The target was the DNA repair protein RadC from Negativicutes.

Target sequence: MKYVQRYDIRLVRDGRIAVDATPIIRTPQDTLPVLEPELSELAYERFIALALSTKNHVIAVLPVSSGSLNASIVHPRELFQRAILANCASLILAHNHPSGDPAPSPEDLALTRKLIDAGLLLDIPVLDHIVLGYGRYVSFKERGLL

Starting antibody Fv, numbered sequentially along each chain: VH: QVQLKESGPGLVAPSQSLSITCTVSGFSLTDYSVNWVRQPPGKGLEWLGMILADGDTHYNSALKSRLSISKDNSKSQVFLKMNSLHTDDTARYYCARSYGRPLRYWGQGTTLTVSS VL: DIQMTQSPASLSASVGETVTITCRASGNVEAYLAWYQQKQGKSPQLLVYYVRFLKDGVPSRFSGSGSGTQYSLKINSLQPEDFGSYYCQHSRERPRTFGGGTKLEIK

The predicted pose of the binder on its target:
Amino acid sequence: MKYVQRYDIRLVRDGRIAVDATPIIRTPQDTLPVLEPELSELAYERFIALALSTKNHVIAVLPVSSGSLNASIVHPRELFQRAILANCASLILAHNHPSGDPAPSPEDLALTRKLIDAGLLLDIPVLDHIVLGYGRYVSFKERGLL
Amino acid sequence: QVQLKESGPGLVAPSQSLSITCTVSGFSLTDYSVNWVRQPPGKGLEWLGMILADGDTHYNSALKSRLSISKDNSKSQVFLKMNSLHTDDTARYYCARSYGRPLRYWGQGTTLTVSS
Amino acid sequence: DIQMTQSPASLSASVGETVTITCRASGNVEAYLAWYQQKQGKSPQLLVYYVRFLKDGVPSRFSGSGSGTQYSLKINSLQPEDFGSYYCQHSRERPRTFGGGTKLEIK
């Protein structure tokens, strides 16, 4: 008897984030109730995405990478396989700088452009990238960096 | 369900040391920071310090020389120690858990009286 | 260190009135500002965080506003259960200092 492998694909829920109300993202500040618990005060960089519905409700938090001391490489394949499986309409990217300075690095700029381009191709637009520092944040959209 | 409960000696003489224990349940101390706050009778809230998930500590600048915060992750306990007590240290002492930065969950507090 | 100056220290108002409590920071707190309510004999409870977000279960008659160094808590249509003390706190940096408090008494 011979066999052919049969596979299926699904997201695995690995936790939940407590919120007081379903976040609706209209401004970068609206992301703080989700982003601060996930990213603030870490000694290492973490890169996540917020999966949004067509009404800009946050329907999932998508962990993409968790580095030790350096910026982790975020691959479009890793991000968008999660986004497709989450069935989201759009994405907001976020990561922290353990240094406390939220100013985007050249690597952050290059990565964000790459992910925007992939999102346009897949019809899952990247609406913003939020960088958390110590006591403040930067929005790529507010800074005209998209 | 997240809960915090303070326990301490109640009454202590001046110049002695204080040790208050915060026992937590419903979360791991390896995941969340715990803060200490006190309130003298009839007065406002005073932030004393915090211990982060990784064990790093931060203190109120005015009290830093007298305060020590530590924890035992396996026992789910956070400890506040204060040396060289004055009658001004009479207060209700709270532990509270941060979430994102706000102090979202509070214990009932325990009263410390510093008196001869 | 950033100090928080809260005013008024006490306030009397009638049920149905609208009141505003203010909090001034000695430095920019970058919207990392929370409000707590403390009823007589109870622990403080979080009401508002990051300036304007209400904790679950807080009535919509509470609202926070402000930016930079100036922040306000507004209570519309005051109810009997709203009396107590109110404190602001910044979490921009450490130490995470509280304001001096406002005692709200219902006439």

All structures and changes in binding described here were predicted by computation, not measured.

For the light-chain Y32->H variant, predicted affinity fell relative to the starting design. In CDR-L1, the tyrosine had hydrogen-bonded to target E36 and packed against target E36 and G135. Histidine only grazed this surface, suggesting that its smaller ring could not fill the same space. The starting sequence remained the working design.

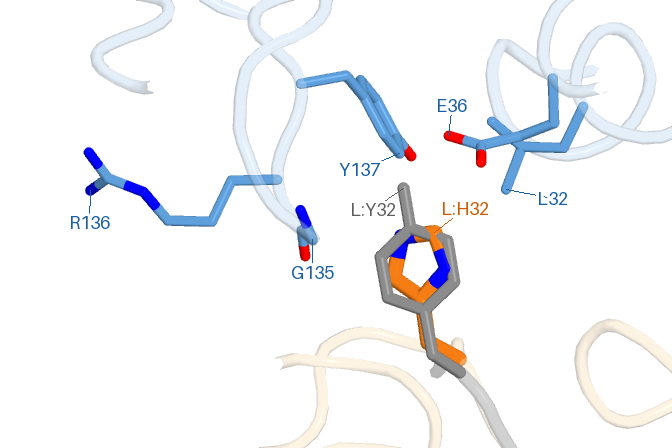
Light-chain Y32->H near target E36, G135 and R136, with the old side chain gray, the new one orange and target residues blue. These views use one predicted model apiece and draw its polar contacts as dashes; the text counts only contacts that most of the models share.

Light-chain A31->L yielded a predicted binder about equivalent to the working design. This CDR-L1 alanine had scarcely reached target Q29, whereas leucine rested against it. The added contact brought no clear benefit, and alanine stayed.

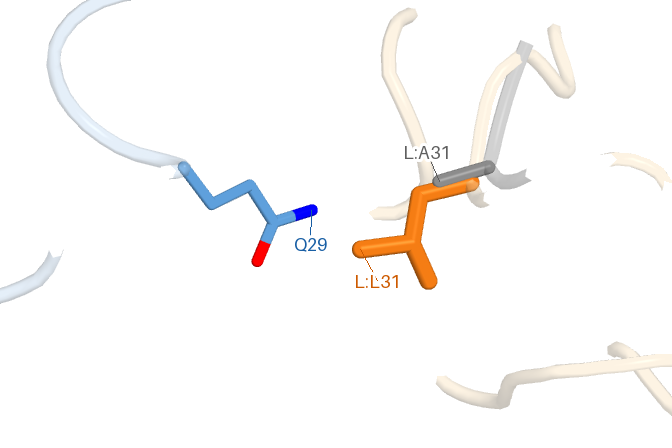
Light-chain A31->L beside target Q29.

The light-chain D56->E change registered as roughly level in predicted affinity and was not kept. Both CDR-L2 residues lay against target D20 and hydrogen-bonded to it through their backbone, which may explain why side-chain length mattered little. Glutamate also brought its negative charge close to that of target D20.

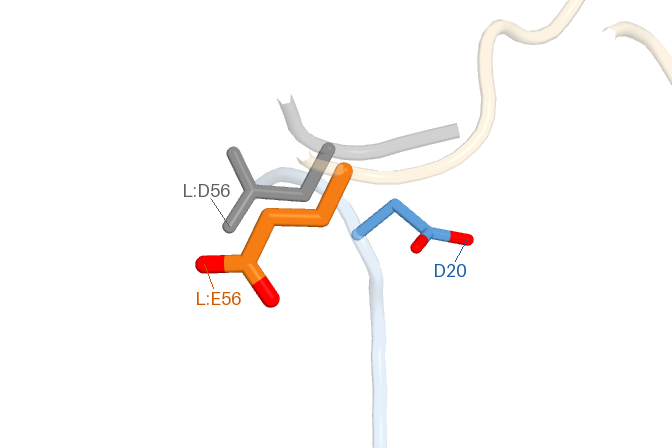
Light-chain D56->E beside target D20.

For the light-chain R94->Y variant, predicted affinity fell sharply. The CDR-L3 arginine had formed a salt bridge with target E41 and leaned on target Y134. Neutral tyrosine could not supply that charge pairing, a plausible cause of the drop, but the variant could not be placed reliably on the target, so its contacts remained uncertain.

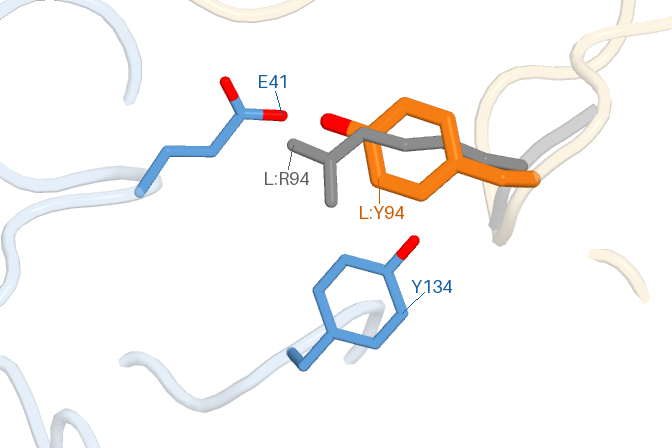
Light-chain R94->Y, superimposed on the earlier design's pose, with target E41 and Y134.

Heavy-chain Y99->S yielded a much looser predicted binder. From CDR-H3, tyrosine had hydrogen-bonded to the backbone of target A18 and packed against target A18 and P37. Serine retained only a glancing contact with the proline and was probably too short to bridge the gap.

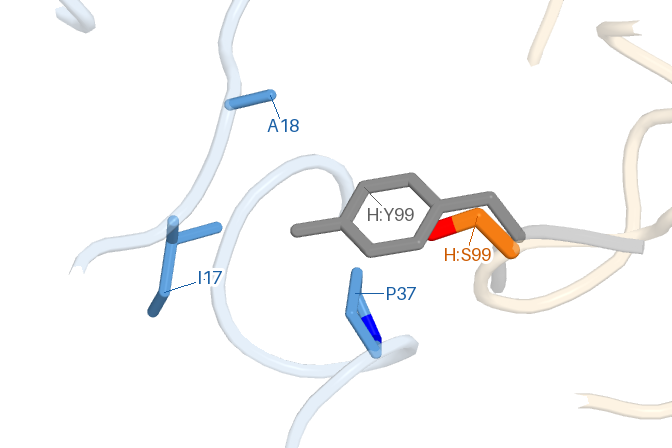
Heavy-chain Y99->S with target I17, A18 and P37.

The light-chain E30->T change left predicted affinity about level and was set aside. In CDR-L1, glutamate's packing against target R136 gave way to a hydrogen bond from threonine to the backbone of target G135. Light-chain R92 picked up contact with target R136, while light-chain R52 lost its hydrogen bond to target Q29. These gains and losses may have offset each other.

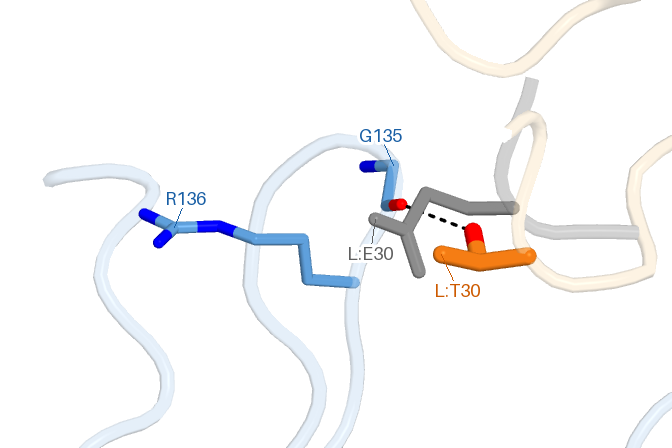
Light-chain E30->T with target G135 and R136.

For the heavy-chain Y99->K variant, predicted affinity rose, and it became the working design. Lysine gave up the tyrosine's contacts with target A18 but still lay against target P37. Taken with the serine result, this suggested that a side chain long enough to cover the proline mattered more than the hydrogen bond. Elsewhere, light-chain A31 and R92 gained packing against target Q29 and R136, respectively, while light-chain R52 and F53 lost contacts with target Q29. The contacts did not settle why lysine surpassed tyrosine.

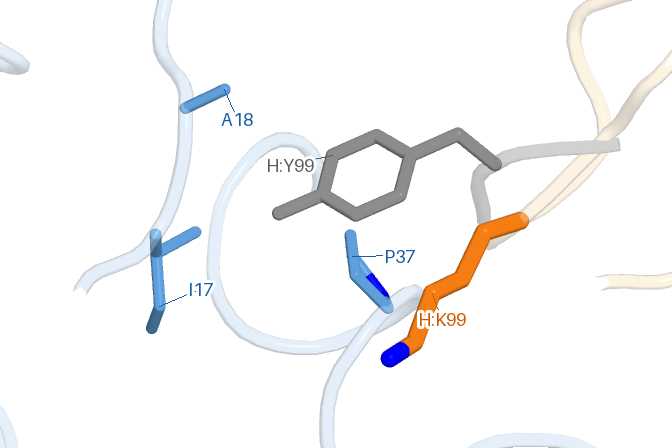
Heavy-chain Y99->K with target I17, A18 and P37.

Light-chain R92->H yielded a tighter predicted binder and was carried forward. The CDR-L3 arginine had hydrogen-bonded to the backbone of target G135, but it also held a positive charge beside target R136. Histidine preserved that bond and the packing against target R136, though not against G135. Being mostly neutral, it probably relieved the repulsion. Heavy-chain R101 also gained a salt bridge to target E41, and light-chain Y32 extended its packing to target L32 and R136.

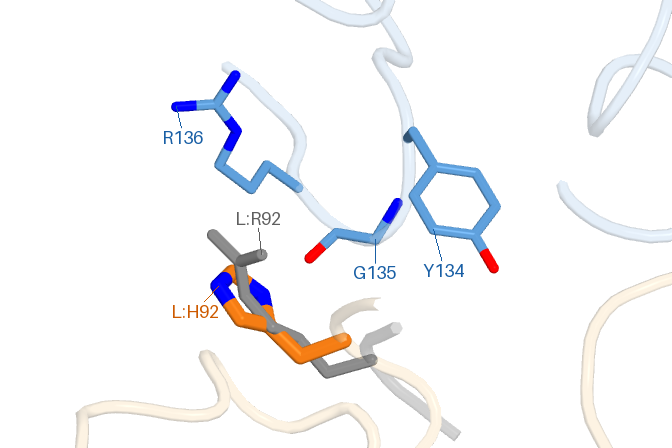
Light-chain R92->H with target Y134, G135 and R136.

The heavy-chain A53->K change came out about even in predicted affinity and was not adopted. The CDR-H2 alanine had made no persistent contact, and even the long lysine merely brushed target E41 and L42, consistent with a position at the rim of the interface. Light-chain Y32 lost its contact with target L32.

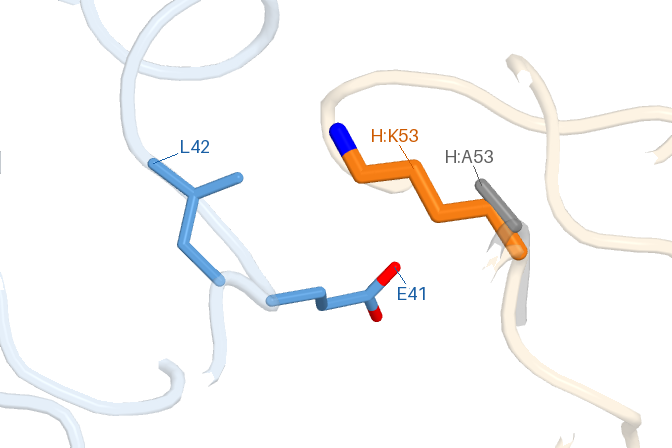
Heavy-chain A53->K with target E41 and L42.

For the light-chain Y50->N variant, predicted affinity fell. The CDR-L2 tyrosine had covered the target's helical residues L32, P33 and E36, while its backbone hydrogen-bonded to target Q29. Asparagine kept only the contact with target L32, and its small polar side chain seemed a poor match for a leucine and proline surface. Heavy-chain R101 also lost its salt bridge to target E41, and light-chain Y32 its packing against target L32.

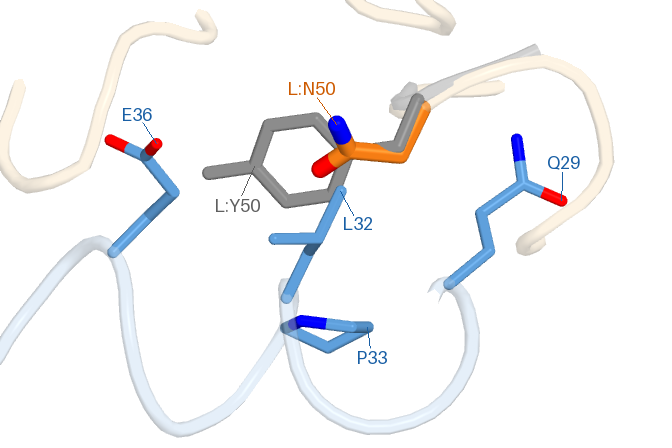
Light-chain Y50->N with target Q29, L32, P33 and E36.

Light-chain R52->N yielded a looser predicted binder. In the working design, this CDR-L2 arginine had hydrogen-bonded to target T27 and formed a salt bridge with target D30. Asparagine did neither and only skimmed target Q29, suggesting that the site called for reach and positive charge.

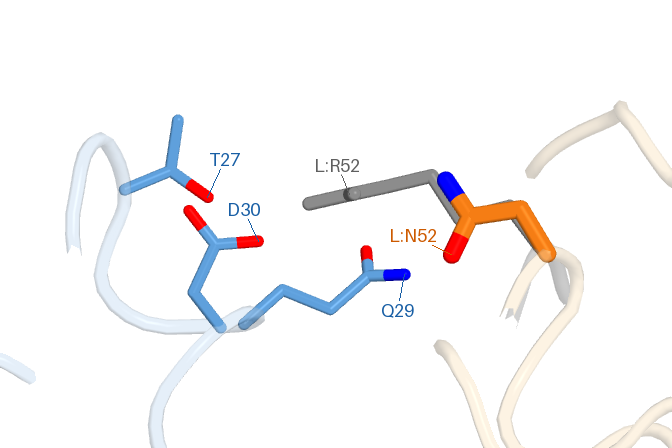
Light-chain R52->N with target T27, Q29 and D30.

The heavy-chain D54->Y change registered no clear shift in predicted affinity. The CDR-H2 aspartate had hardly met target A43, while tyrosine settled against target L42 and A43. Extra packing at this edge apparently added little, so aspartate was retained.

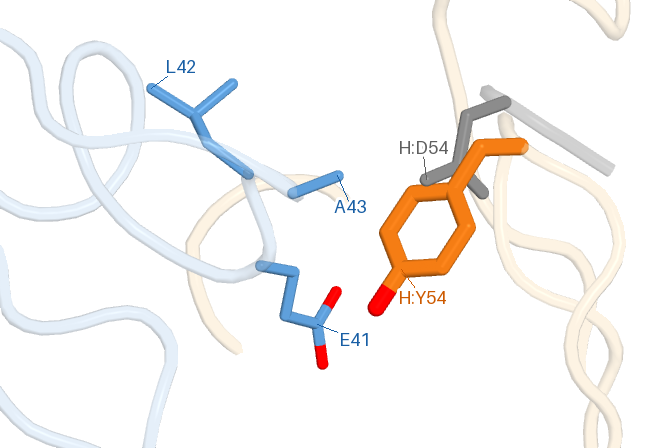
Heavy-chain D54->Y with target E41, L42 and A43.

For the light-chain Y32->H variant, now made in the updated working design, predicted affinity fell steeply. By this stage tyrosine contacted target L32, E36, G135, R136 and Y137. Histidine kept the hydrogen bond to target E36 but packed only against target G135, and heavy-chain R101 lost its salt bridge to target E41. The hydrogen bond alone thus appeared insufficient, and the penalty may have been larger this time because there was more packing to lose.

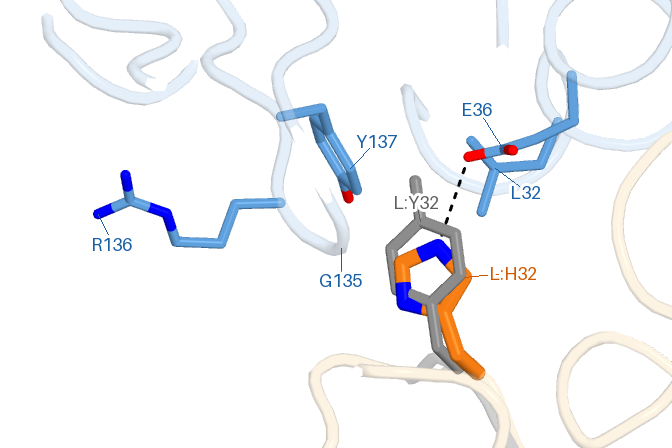
Light-chain Y32->H with target L32, E36, G135, R136 and Y137.

Heavy-chain R101->L yielded a tighter predicted binder, which became the working design. The CDR-H3 arginine had formed salt bridges with target E36 and E41 and packed against target E36 and Y134; leucine kept only the contact with Y134. Light-chain R52 and H92 gained hydrogen bonds to target Q29 and R136, respectively, while light-chain R94 lost a hydrogen bond to target Y134 and light-chain R96 its salt bridge to target E41. These contacts did not readily explain the gain. One possibility was that the salt bridges had not repaid the cost of stripping water from arginine, a cost that nonpolar leucine avoided.

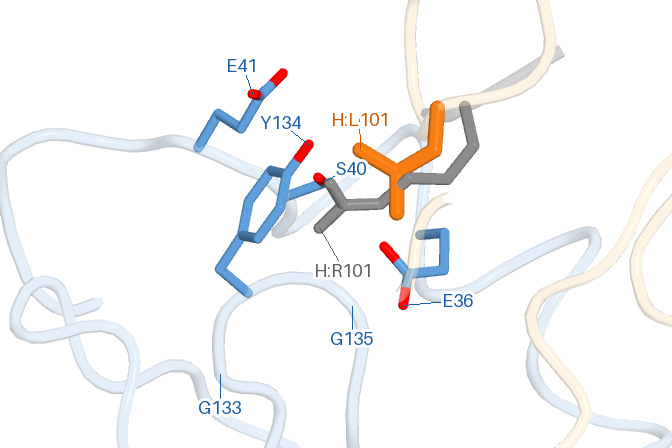
Heavy-chain R101->L with target E36, E41 and Y134.

The heavy-chain D54->E change was essentially neutral for predicted affinity and was not kept. The longer glutamate rested against target A43, which aspartate had only grazed, while light-chain R52 lost its hydrogen bond to target Q29. As with tyrosine here, greater reach offered no evident advantage.

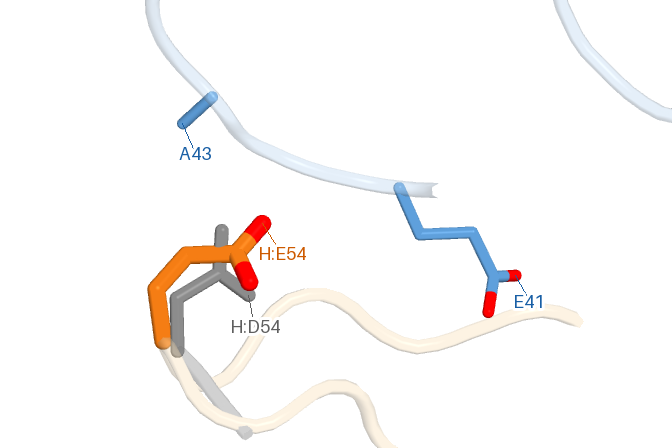
Heavy-chain D54->E with target E41 and A43.

For the light-chain Y50->L variant, predicted affinity stayed about level, and tyrosine remained. Leucine preserved the backbone hydrogen bond to target Q29 and the packing against target L32 and P33, but lost target E36. Heavy-chain L101 exchanged contact with target Y134 for target E36 and P37, and heavy-chain S33 gained a hydrogen bond to target E41. Set beside asparagine, leucine suggested that this position needed hydrophobic bulk more than an aromatic ring.

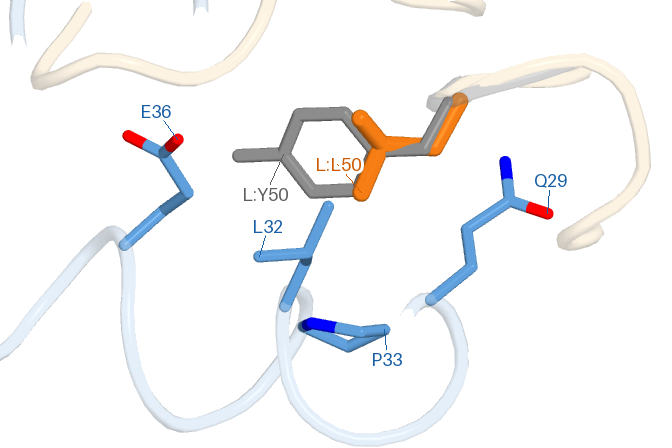
Light-chain Y50->L with target Q29, L32, P33 and E36.

The best design overall combined heavy-chain Y99->K + heavy-chain R101->L + light-chain R92->H. It was predicted to bind far better than the starting design, with a confidently modelled interface.

Final sequence: VH: QVQLKESGPGLVAPSQSLSITCTVSGFSLTDYSVNWVRQPPGKGLEWLGMILADGDTHYNSALKSRLSISKDNSKSQVFLKMNSLHTDDTARYYCARSKGLPLRYWGQGTTLTVSS VL: DIQMTQSPASLSASVGETVTITCRASGNVEAYLAWYQQKQGKSPQLLVYYVRFLKDGVPSRFSGSGSGTQYSLKINSLQPEDFGSYYCQHSHERPRTFGGGTKLEIK

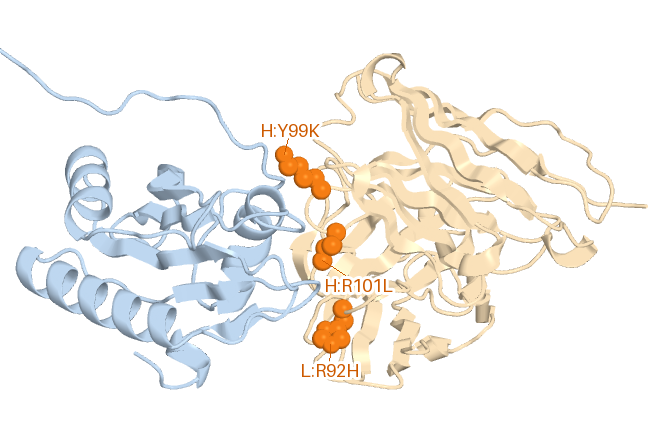
The whole final complex, with the target pale blue, the binder pale orange and side chains that differ from the start as orange spheres.

Against this target, the predictions favored broad packing over its L32, P33, E36 and P37 and the adjacent stretch from Y134 to Y137. That meant tyrosine at light-chain 32, a bulky hydrophobic residue such as tyrosine or leucine at light-chain 50, a long side chain, preferably lysine, at heavy-chain 99, and leucine over arginine at heavy-chain 101. They favored positive charge selectively: arginine at light-chain 52 and 94, facing target D30 and E41, but histidine at light-chain 92, beside target R136. Heavy-chain R104 and light-chain Y49 engaged target D20, and light-chain F53 covered target P33, although these positions were never varied.

The predictions gave little reward for added bulk at light-chain 31 or heavy-chain 53 and 54. They weighed against putting like charge beside target R136, removing the arginines at light-chain 52 and 94, and substituting smaller polar residues at light-chain 32, light-chain 50 or heavy-chain 99.